# An antibody Fv against Naegleria 40S ribosomal protein S12

The binder covers a largely helical surface of Naegleria 40S ribosomal protein S12, where nonpolar side chains lie among lysines and arginines. All structures here are predicted, and every outcome comes from scoring their interfaces rather than from measurement.

Target: MSNVEAVEQLVQEPKEELNLNTAIKRVLKTASANRAVARGLREVCRTLAKDKAQLCVLADDCDKDQYKKLIKAFCAFKKVDLLEVPSKRQLGEWVGLAKYDKQMRTRRVQKCAVAVITDLSGFGEDQEDALNFVLKHLGKSE

Starting Fv: VH: EVKLHQSGAELVNPGASVKISCKAPGYFSGSNDFEWVKQRPGHGLEWIGEIDTEKGKTNYNEKFKDKATFTADTSSNTAYMQLSSLTSDDSAVYYCAKLMAHYWGQGTTVTVSS VL: DIELTQSPSSMYASLGERVTITCKASQDIVDLINWFQQKPGKSPKTLIYHSDILADGVPSRFSGSGSGQDYSLIISSLEFEDMGIYYCLQYFNTPLTFGGGTKLELK

The predicted pose of the binder on its target:
Amino acid sequence: MSNVEAVEQLVQEPKEELNLNTAIKRVLKTASANRAVARGLREVCRTLAKDKAQLCVLADDCDKDQYKKLIKAFCAFKKVDLLEVPSKRQLGEWVGLAKYDKQMRTRRVQKCAVAVITDLSGFGEDQEDALNFVLKHLGKSE
Amino acid sequence: EVKLHQSGAELVNPGASVKISCKAPGYFSGSNDFEWVKQRPGHGLEWIGEIDTEKGKTNYNEKFKDKATFTADTSSNTAYMQLSSLTSDDSAVYYCAKLMAHYWGQGTTVTVSS
Amino acid sequence: DIELTQSPSSMYASLGERVTITCKASQDIVDLINWFQQKPGKSPKTLIYHSDILADGVPSRFSGSGSGQDYSLIISSLEFEDMGIYYCLQYFNTPLTFGGGTKLELK
């Protein structure tokens, strides 16, 4: 019986505690899986200009102040919500620019300074709590 | 068309200073960037610099670094440009612009008497 | 600094004529270019932003195109009120820079 109890403890819920960072991570990963993410300055600015952006995410450690200014101005002009995340590496991973080996997580991550989500409608029940957490943070929980 | 509101024309003596204001309407929430531009007849348009009023960070065109000083009042969405040690070369129309230079002020004419 | 070479510097055109004004950047500016019109004694009025997006309240005879380093402003059928000076402006990087302008005069 001890082996069964040990296996049950090892299978115990691995889900991360829901906070703003983990919610953003799950929203971005889900949107990327739904092919609803534009990445990088060129695609993001085009998506904003064409009124196709629903949420913009900007890495706070972007060292090009002109990029940050431009994205903030575009989002203000188009009335698109903007979230900031701590790093380009994390954003790159969360929007699907990471590669992993088949044996364990060996990460090769292309950094991403900015991304937009073009469609928030493809969230299933298991990801809806993360989306609602983000929307509540933005003042849109209704 | 939406416009930024600049202070009125100035007639000033050589060597003096002048301070130009630019007020953005309240619906420019989320961005506090202001651009400053100089226009003289026959000289086209020259970018003087910009201020990010959220962080107080300024970026000057090197040509104007010793001429212009930017300040701002974030609570009123107002930017200021002071021009110092005025000469006849500073006689121009000065514009502010916002949101990727999409919105422009009406211009402020500065005339430096000879 | 990013240089914008605007052509022509001036032109004459007849009412109803198709007008094309070009702006060449010294590097890729990622479509981060605006076109604006300035009439004598007036402030600039943005016509086109992000290369090809028509600004609110601007007549549909105005359009923009281009990518990379090469951009154009097009007036499909010139009207009397279109007289003035046209400029391009890049905002990809600082210093922000302007084309030399195109003075458009009716023949």
């Amino acid at each position: 019986m001890s082996n069964v109890e040990a296996v049950e403890q090892l299978v115990q819920e691995p889900k991360e505690e829901l906070n703003l960072n983990t919610a953003i991570k799950r929203v971005l990963k889900t949107a990327s899986a739904n092919r609803a993410v534009a990445r990088g300055l060129r695609e993001v600015c085009r998506t904003l200009a064409k009124d196709k952006a629903q949420l913009c995410v900007l890495a706070d450690d972007c060292d090009k102040d002109q990029y940050k200014k431009l994205i903030k101005a575009f989002c203000a002009f188009k009335k698109v919500d903007l979230l900031e995340v701590p790093s380009k590496r994390q954003l790159g991973e969360w929007v699907g620019l990471a590669k992993y080996d088949k044996q364990m997580r060996t990460r090769r991550v292309q950094k991403c300074a900015v991304a937009v989500i073009t469609d928030l409608s493809g969230f299933g029940e298991d990801q809806e709590d993360a989306l609602n957490f983000v929307l509540k943070h933005l003042g849109k929980s209704e | 068309e939406v416009k930024l509101h600049q202070s009125g024309a100035e007639l000033v003596n050589p060597g003096a200073s002048v301070k130009i204001s630019c007020k953005a309407p309240g619906y420019f929430s989320g961005s506090n960037d202001f651009e400053w531009v100089k226009q003289r007849p026959g000289h086209g348009l020259e970018w003087i610099g910009e201020i990010d009023t959220e962080k107080g960070k300024t970026n000057y065109n090197e040509k104007f670094k010793d001429k212009a000083t930017f300040t701002a009042d974030t609570s009123s969405n107002t930017a200021y440009m002071q021009l110092s040690s005025l000469t006849s070369d500073d006689s121009a129309v000065y514009y502010c612009a916002k949101l990727m230079a999409h919105y422009w002020g009406q211009g402020t004419t500065v005339t430096v008497s000879s | 600094d990013i240089e914008l070479t605007q052509s022509p510097s001036s032109m004459y055109a007849s009412l109803g004529e198709r007008v094309t004004i070009t702006c060449k950047a010294s590097q890729d500016i990622v479509d981060l270019i605006n076109w604006f019109q300035q009439k004598p004694g007036k402030s600039p009025k943005t016509l086109i932003y992000h290369s090809d997006i028509l600004a609110d309240g601007v007549p549909s005879r105005f359009s923009g195109s281009g990518s990379g380093q090469d951009y154009s402003l097009i007036i499909s059928s010139l009207e009397f009120e279109d007289m003035g000076i046209y400029y391009c402006l890049q905002y990809f990087n600082t210093p922000l820079t302007f084309g030399g302008g195109t003075k458009l005069e009716l023949k």

Numbering is sequential along each chain. HC and LC mark the binder's heavy and light chains; unprefixed residues belong to the target. Each trial mutates the baseline, the best design so far.

## Trial 1: HC L99K; LC D31Y, T94V, L96A

HC Leu99 packs against Ala73 and Phe77, while LC Asp31 grazes Arg42 and LC Thr94 and Leu96 graze Gln66. What follows their replacement?

Predicted affinity decreases sharply, and no reliable pose emerges. Lysine may suit the nonpolar contact poorly, though no mutation is isolated.

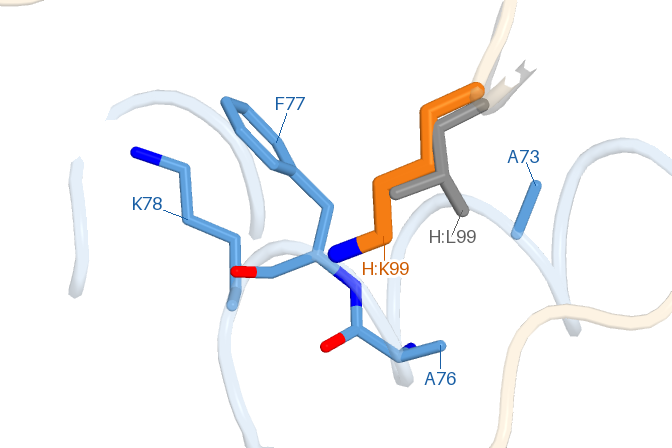
HC L99K overlaid on the baseline pose near Ala73 and Phe77, with the old side chain gray, the new orange and target residues blue. Here and below, any dashes link polar atoms that lie close in one sampled model; the description keeps to bonds found in a majority of the models.

## Trial 2: HC Y103P; LC L32Y, F92V, N93S

How do these mutations fare when HC Tyr103 touches Phe77, LC Leu32 meets Cys45 and Leu70, LC Phe92 meets Leu41 and Tyr67, and LC Asn93 brushes Gln66?

The predicted loss is large, leaving placement uncertain. Removing two aromatic rings plausibly sacrifices packing.

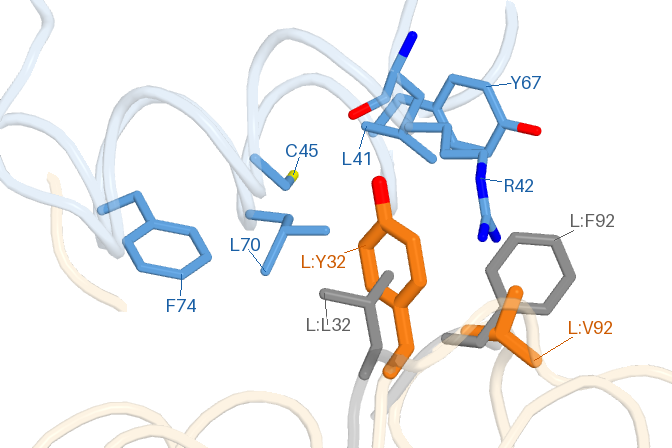
LC L32Y and F92V overlaid on the baseline pose near Leu41, Cys45, Tyr67 and Leu70.

## Trial 3: HC M100L; LC D31N, D52T, L96T

HC Met100 lies against Leu70, Phe74 and Phe77, LC Asp52 salt-bridges Arg46, and LC Asp31 and Leu96 make marginal contacts. Are they interchangeable with these substitutes?

The variant underperforms badly in silico, without a dependable pose. Losing methionine's flexibility or the acidic charges could be responsible.

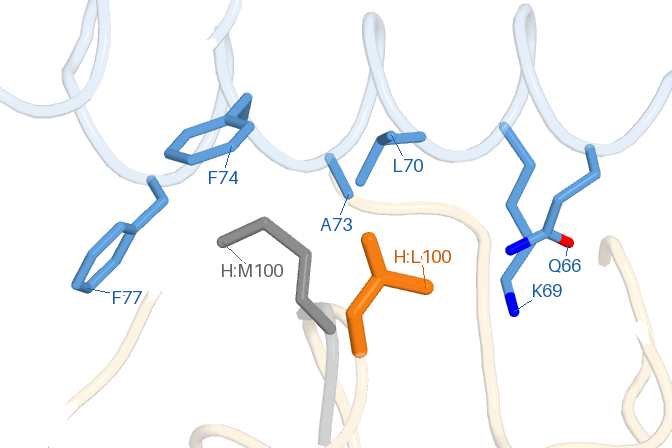
HC M100L overlaid on the baseline pose near Leu70, Phe74 and Phe77.

## Trial 4: HC S29N, M100Q, Y103W; LC D52A

HC Ser29 has no steady contact, HC Met100 and Tyr103 share Phe77, and LC Asp52 pairs with Arg46. What does this combination do?

It is predicted to bind far more weakly and cannot be placed reliably. Glutamine brings polarity to a greasy patch, and alanine cannot pair with arginine; either may contribute.

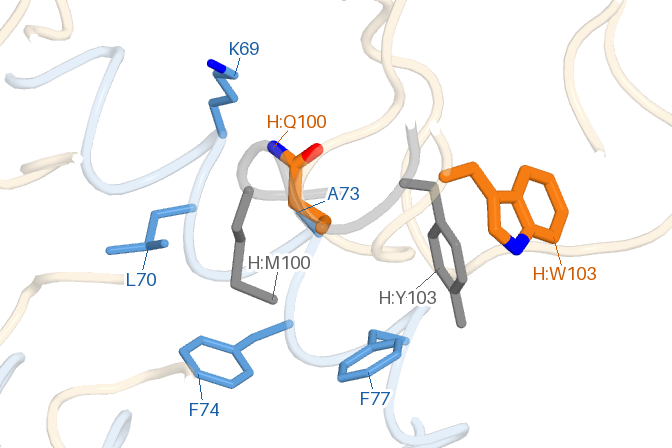
HC M100Q and Y103W overlaid on the baseline pose near Leu70, Phe74 and Phe77.

## Trial 5: HC L99F; LC L32D

What happens when a ring replaces the HC leucine on Ala73 and Phe77, and an acid replaces the LC leucine on Cys45 and Leu70?

Predicted affinity falls steeply. The pose shifts: HC Phe99 meets Leu70 and Ala73, LC Asp32 hydrogen-bonds to Tyr67, and HC Lys57 loses its salt bridge with Asp65. The acid probably fits its former nonpolar site poorly.

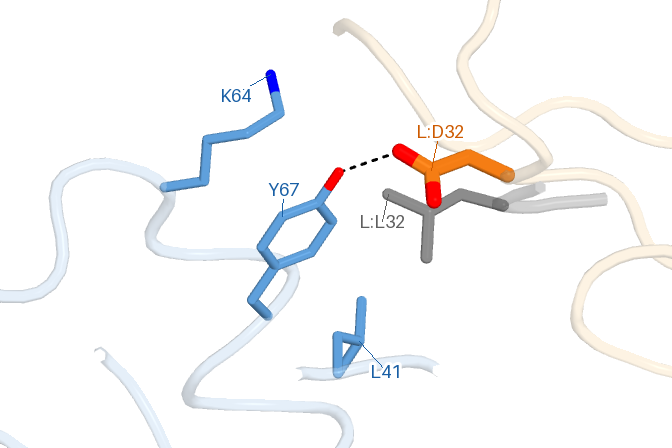
LC L32D near Leu41, Lys64 and Tyr67, with the old binder overlaid on the new pose.

## Trial 6: HC L99I; LC L32I

Can isoleucine stand in for those same leucines, on Ala73 and Phe77 and on Cys45 and Leu70?

The result is inferior by the score. HC Ile99 loses steady contact and LC Ile32 keeps only Leu70, although LC Asp31 gains a bridge to Arg46. Shape apparently matters alongside hydrophobicity.

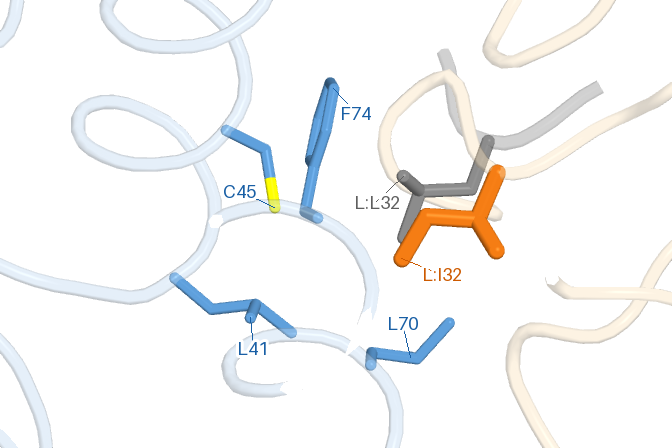
LC L32I near Cys45 and Leu70.

## Trial 7: HC S31T, E35F; LC Y49H, Y91Q

LC Tyr49 packs on Phe77 and Lys78, hydrogen-bonding to the latter; LC Tyr91 contacts Leu70 and bonds to Gln66 through backbone. HC Ser31 skims Ala73 and Ala76, and HC Glu35 lacks steady contact. How does the exchange go?

Predicted affinity decreases. In a shifted pose, HC Thr31 packs on Ala76, LC His49 trades its contacts for Phe74, and LC Gln91 keeps Gln66 but releases Leu70. Lost tyrosine contacts may explain it.

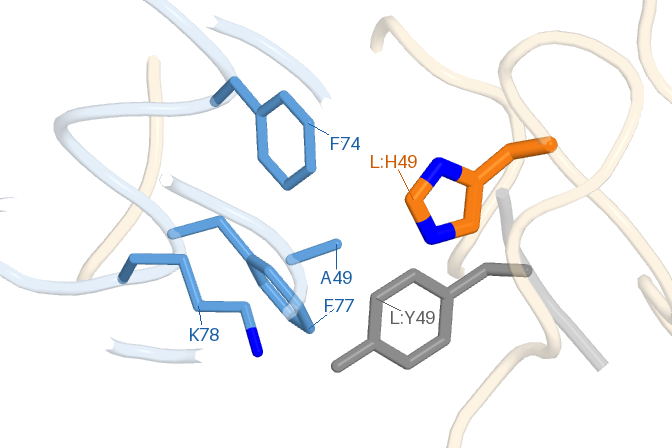
LC Y49H near Phe74, Phe77 and Lys78.

## Trial 8: HC Y103F; LC D31E, Y49L, L96Y

HC Tyr103 and LC Tyr49 both touch Phe77, while LC Asp31 skims Arg42 and LC Leu96 skims Gln66. Where do these mutations lead?

To a large predicted loss, with no trustworthy pose. Leucine cannot reproduce the LC Tyr49 side-chain chemistry at Lys78, one possible cause.

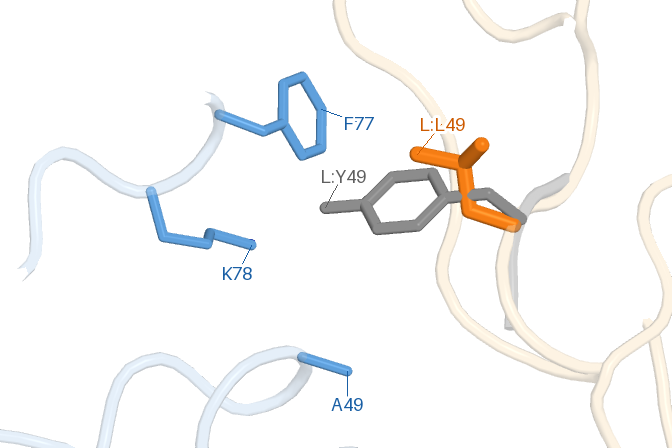
LC Y49L overlaid on the baseline pose near Phe77 and Lys78.

## Trial 9: HC S31E; LC L96I

HC Ser31 only brushes Ala73 and Ala76, as LC Leu96 does Gln66. How much do such light contacts matter?

The variant is far inferior by the score, and its pose is unresolved. The contacts do not explain why.

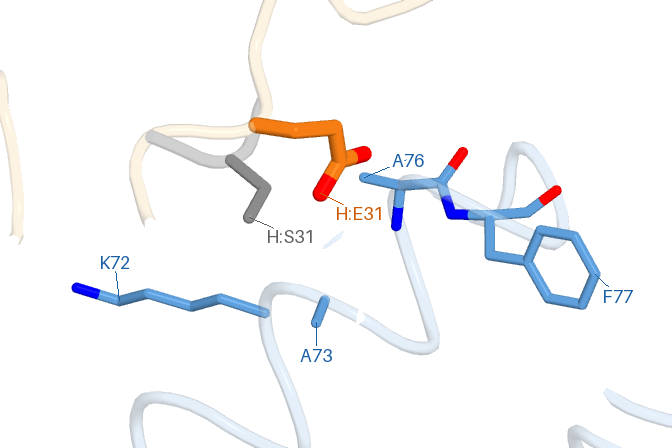
HC S31E overlaid on the baseline pose near Lys72, Ala73 and Ala76.

## Trial 10: HC S31W, E50Q, L99I; LC Y49I

HC Glu50 salt-bridges Lys69, HC Ser31 skims Ala73 and Ala76, and HC Leu99 and LC Tyr49 share Phe77. What comes of replacing them?

The design underperforms in silico. HC Trp31 covers Ala73, Ala76 and Phe77, but HC Gln50 reduces the bridge to a hydrogen bond, HC Ile99 disengages and LC Ile49 loses Lys78. These losses seemingly outweigh the added packing.

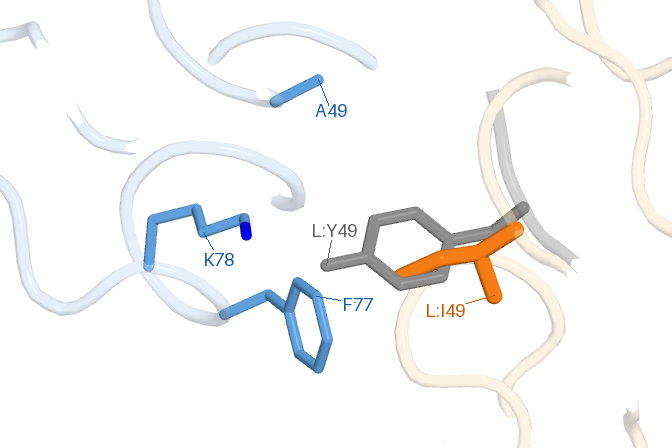
LC Y49I near Phe77 and Lys78.

## Trial 11: LC V30I, N93D

LC Val30 rests on Arg42, and LC Asn93 grazes Gln66. What do an extra carbon and a negative charge bring?

Predicted affinity increases, and this becomes the baseline. LC Ile30 reaches Leu41 as well as Arg42, while LC Asp93 lightly touches Lys64 and Gln66. Extra packing, charge complementarity or both may help.

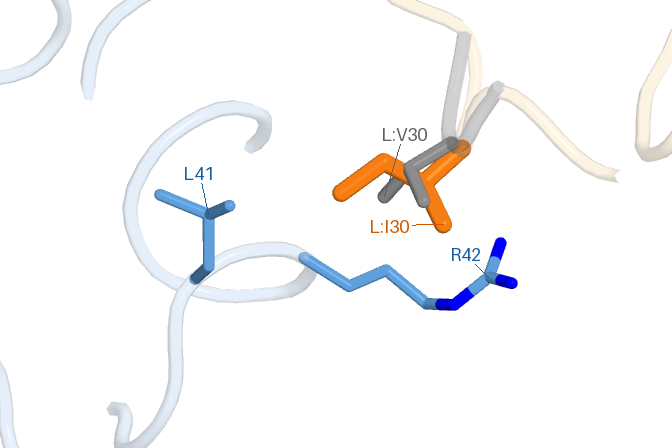
LC V30I near Leu41 and Arg42.

## Trial 12: HC S31N; LC I30M

With LC Ile30 on Leu41 and Arg42, and HC Ser31 skimming Ala76, how do longer side chains fare?

They bring a predicted loss. LC Met30 keeps both partners, and HC Asn31 brushes Lys69, Ala73 and Ala76, so the contacts offer no clear explanation.

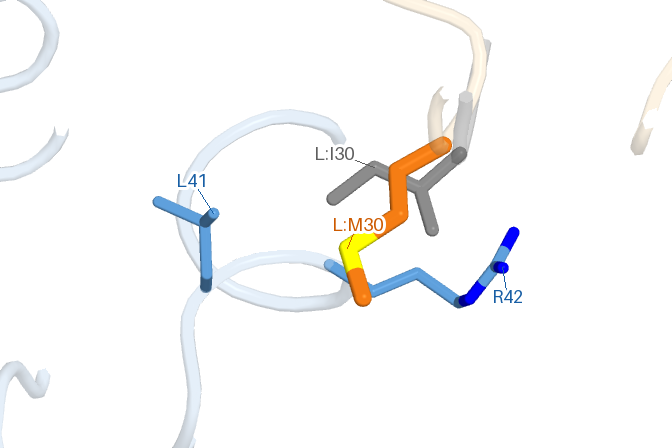
LC I30M near Leu41 and Arg42.

## Trial 13: HC D33S, H102L; LC L32F, Y91V

HC Asp33 touches Lys69, HC His102 touches Phe77, and LC Leu32 and Tyr91 share Leu70. What does this reshaping do?

The variant is predicted to bind more weakly. HC Leu102 and LC Val91 preserve their contacts and LC Phe32 adds Leu41. However, HC Ser33 releases Lys69, LC Ile30 loses Leu41 and LC Tyr49 loses its Lys78 hydrogen bond, which may outweigh that addition.

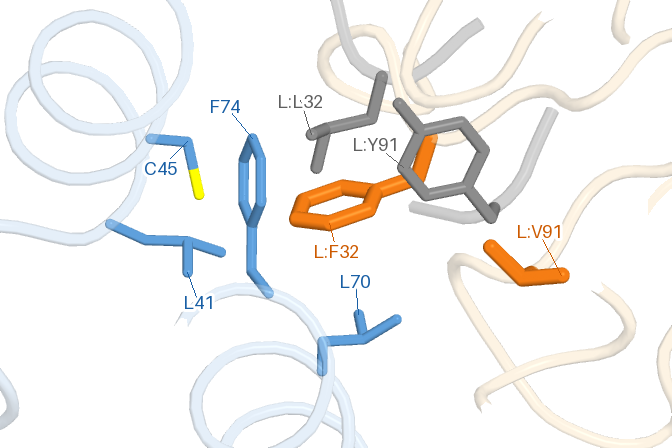
LC L32F and Y91V near Leu41, Cys45 and Leu70.

## Trial 14: LC D31E, I53V, Y91I, D93E

LC Asp31 now lacks steady contact, LC Ile53 meets Lys50, LC Tyr91 engages Gln66 and Leu70, and LC Asp93 skims Lys64 and Gln66. What do longer acids and smaller hydrophobic residues offer?

The design outperforms the baseline in silico and replaces it. LC Glu31 salt-bridges Arg42, LC Val53 moves to Ala49, and LC Ile91 and Glu93 retain their partners, while HC Leu99 leaves Phe77. The new bridge plausibly helps, although LC D31E also featured in trial 8's loss.

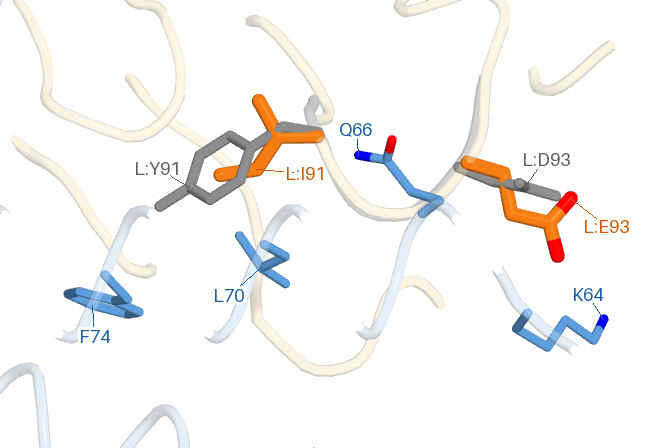
LC Y91I and D93E near Lys64, Gln66 and Leu70.

## Trial 15: HC G30L, K57V; LC L32Q, Y49R

HC Gly30 grazes Ala76, HC Lys57 bridges Asp65, LC Leu32 meets Cys45 and Leu70, and LC Tyr49 spans Phe74, Phe77 and Lys78. How does the interface respond?

Predicted affinity drops markedly. The pose shifts, HC Val57 abandons Asp65, LC Gln32 keeps only Leu70, and LC Arg49 only Phe77. The lost bridge and thinner packing probably contribute.

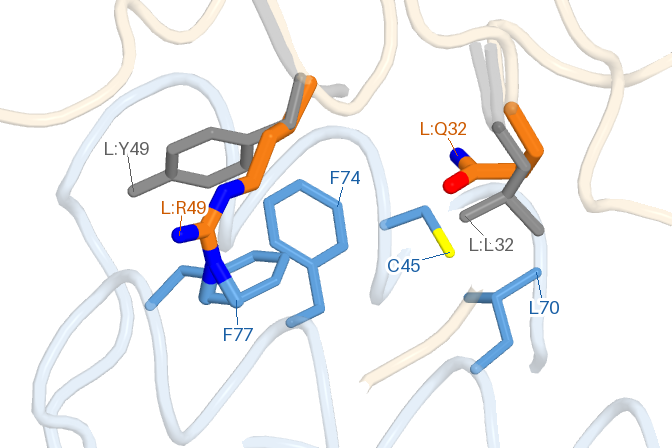
LC Y49R and L32Q near Cys45, Leu70, Phe74 and Phe77, with the old binder overlaid on the new pose.

## Trial 16: HC K55A; LC Y49V, D52E, F92I

HC Lys55 sits near the like-charged Lys72, LC Tyr49 spans Phe74, Phe77 and Lys78, LC Asp52 bridges Arg46, and LC Phe92 meets Tyr67. What is the net effect?

A large predicted loss results. HC Ala55 removes the charge conflict, LC Glu52 switches to Lys50, and LC Glu31 swaps Arg42 for Arg46. LC Val49 keeps only Phe77 and LC Ile92 makes glancing contacts, suggesting that the missing rings are costly.

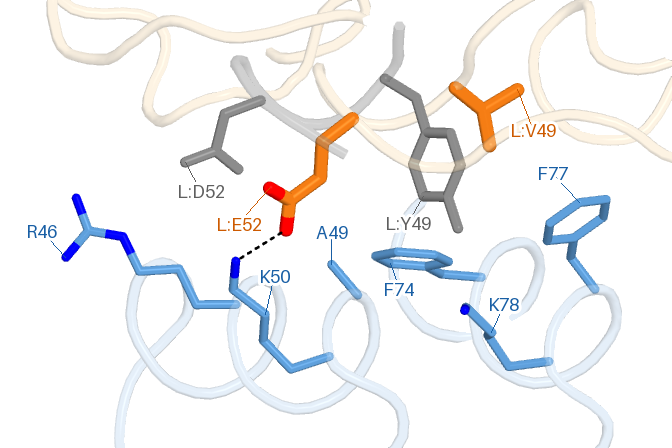
LC Y49V and D52E near Arg46, Lys50, Phe77 and Lys78.

## Trial 17: HC E35V, Y103H; LC Y49E, H50G

HC Glu35 now bridges Lys69, HC Tyr103 grazes Phe77, LC Tyr49 covers Phe74, Phe77 and Lys78, and LC His50 meets Cys45, Arg46, Ala49 and Phe74. How do their replacements perform?

They underperform severely in silico, yielding no credible pose. Stripping neighboring rings and a salt bridge together is the likely cause.

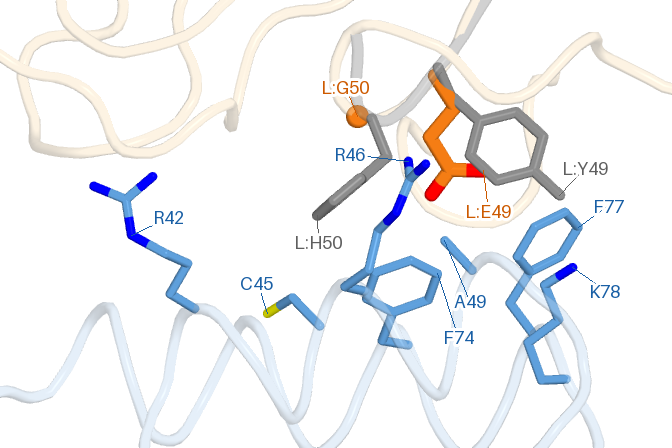
LC Y49E and H50G overlaid on the baseline pose near Cys45, Arg46, Phe74 and Phe77.

## What this target wants

The best design comes from trial 14. It carries LC V30I, D31E, I53V, Y91I and N93E, and is superior to the start by the score, with a confidently predicted interface.

Final Fv: VH: EVKLHQSGAELVNPGASVKISCKAPGYFSGSNDFEWVKQRPGHGLEWIGEIDTEKGKTNYNEKFKDKATFTADTSSNTAYMQLSSLTSDDSAVYYCAKLMAHYWGQGTTVTVSS VL: DIELTQSPSSMYASLGERVTITCKASQDIIELINWFQQKPGKSPKTLIYHSDVLADGVPSRFSGSGSGQDYSLIISSLEFEDMGIYYCLQIFETPLTFGGGTKLELK

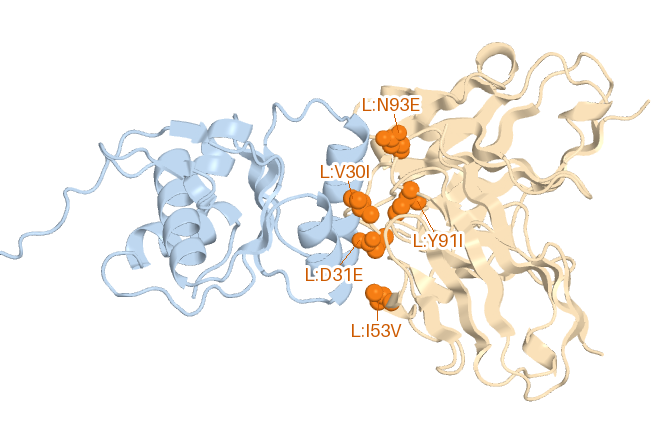
The final complex, with the target pale blue, the binder pale orange and side chains differing from the start as orange spheres.

The predictions favor fitted nonpolar and aromatic packing: LC Ile30 on Leu41 and Arg42, LC Leu32, LC Ile91 and HC Met100 around Leu70, LC His50 on Cys45 and Phe74, LC Phe92 on Tyr67, and LC Tyr49 across Phe74, Phe77 and Lys78.

Around this, they favor complementary charges: LC Asp28 and Glu31 for Arg42, LC Asp52 for Arg46, HC Glu35 and Glu50 for Lys69, and HC Lys57 for Asp65.

They argue against putting polar residues into the nonpolar patch or removing salt bridges. Every variant replacing LC Leu32, LC Tyr49, HC Leu99 or HC Met100 shows a predicted loss, even with similar side chains. Because mutations always come in groups, each single-position preference remains an inference.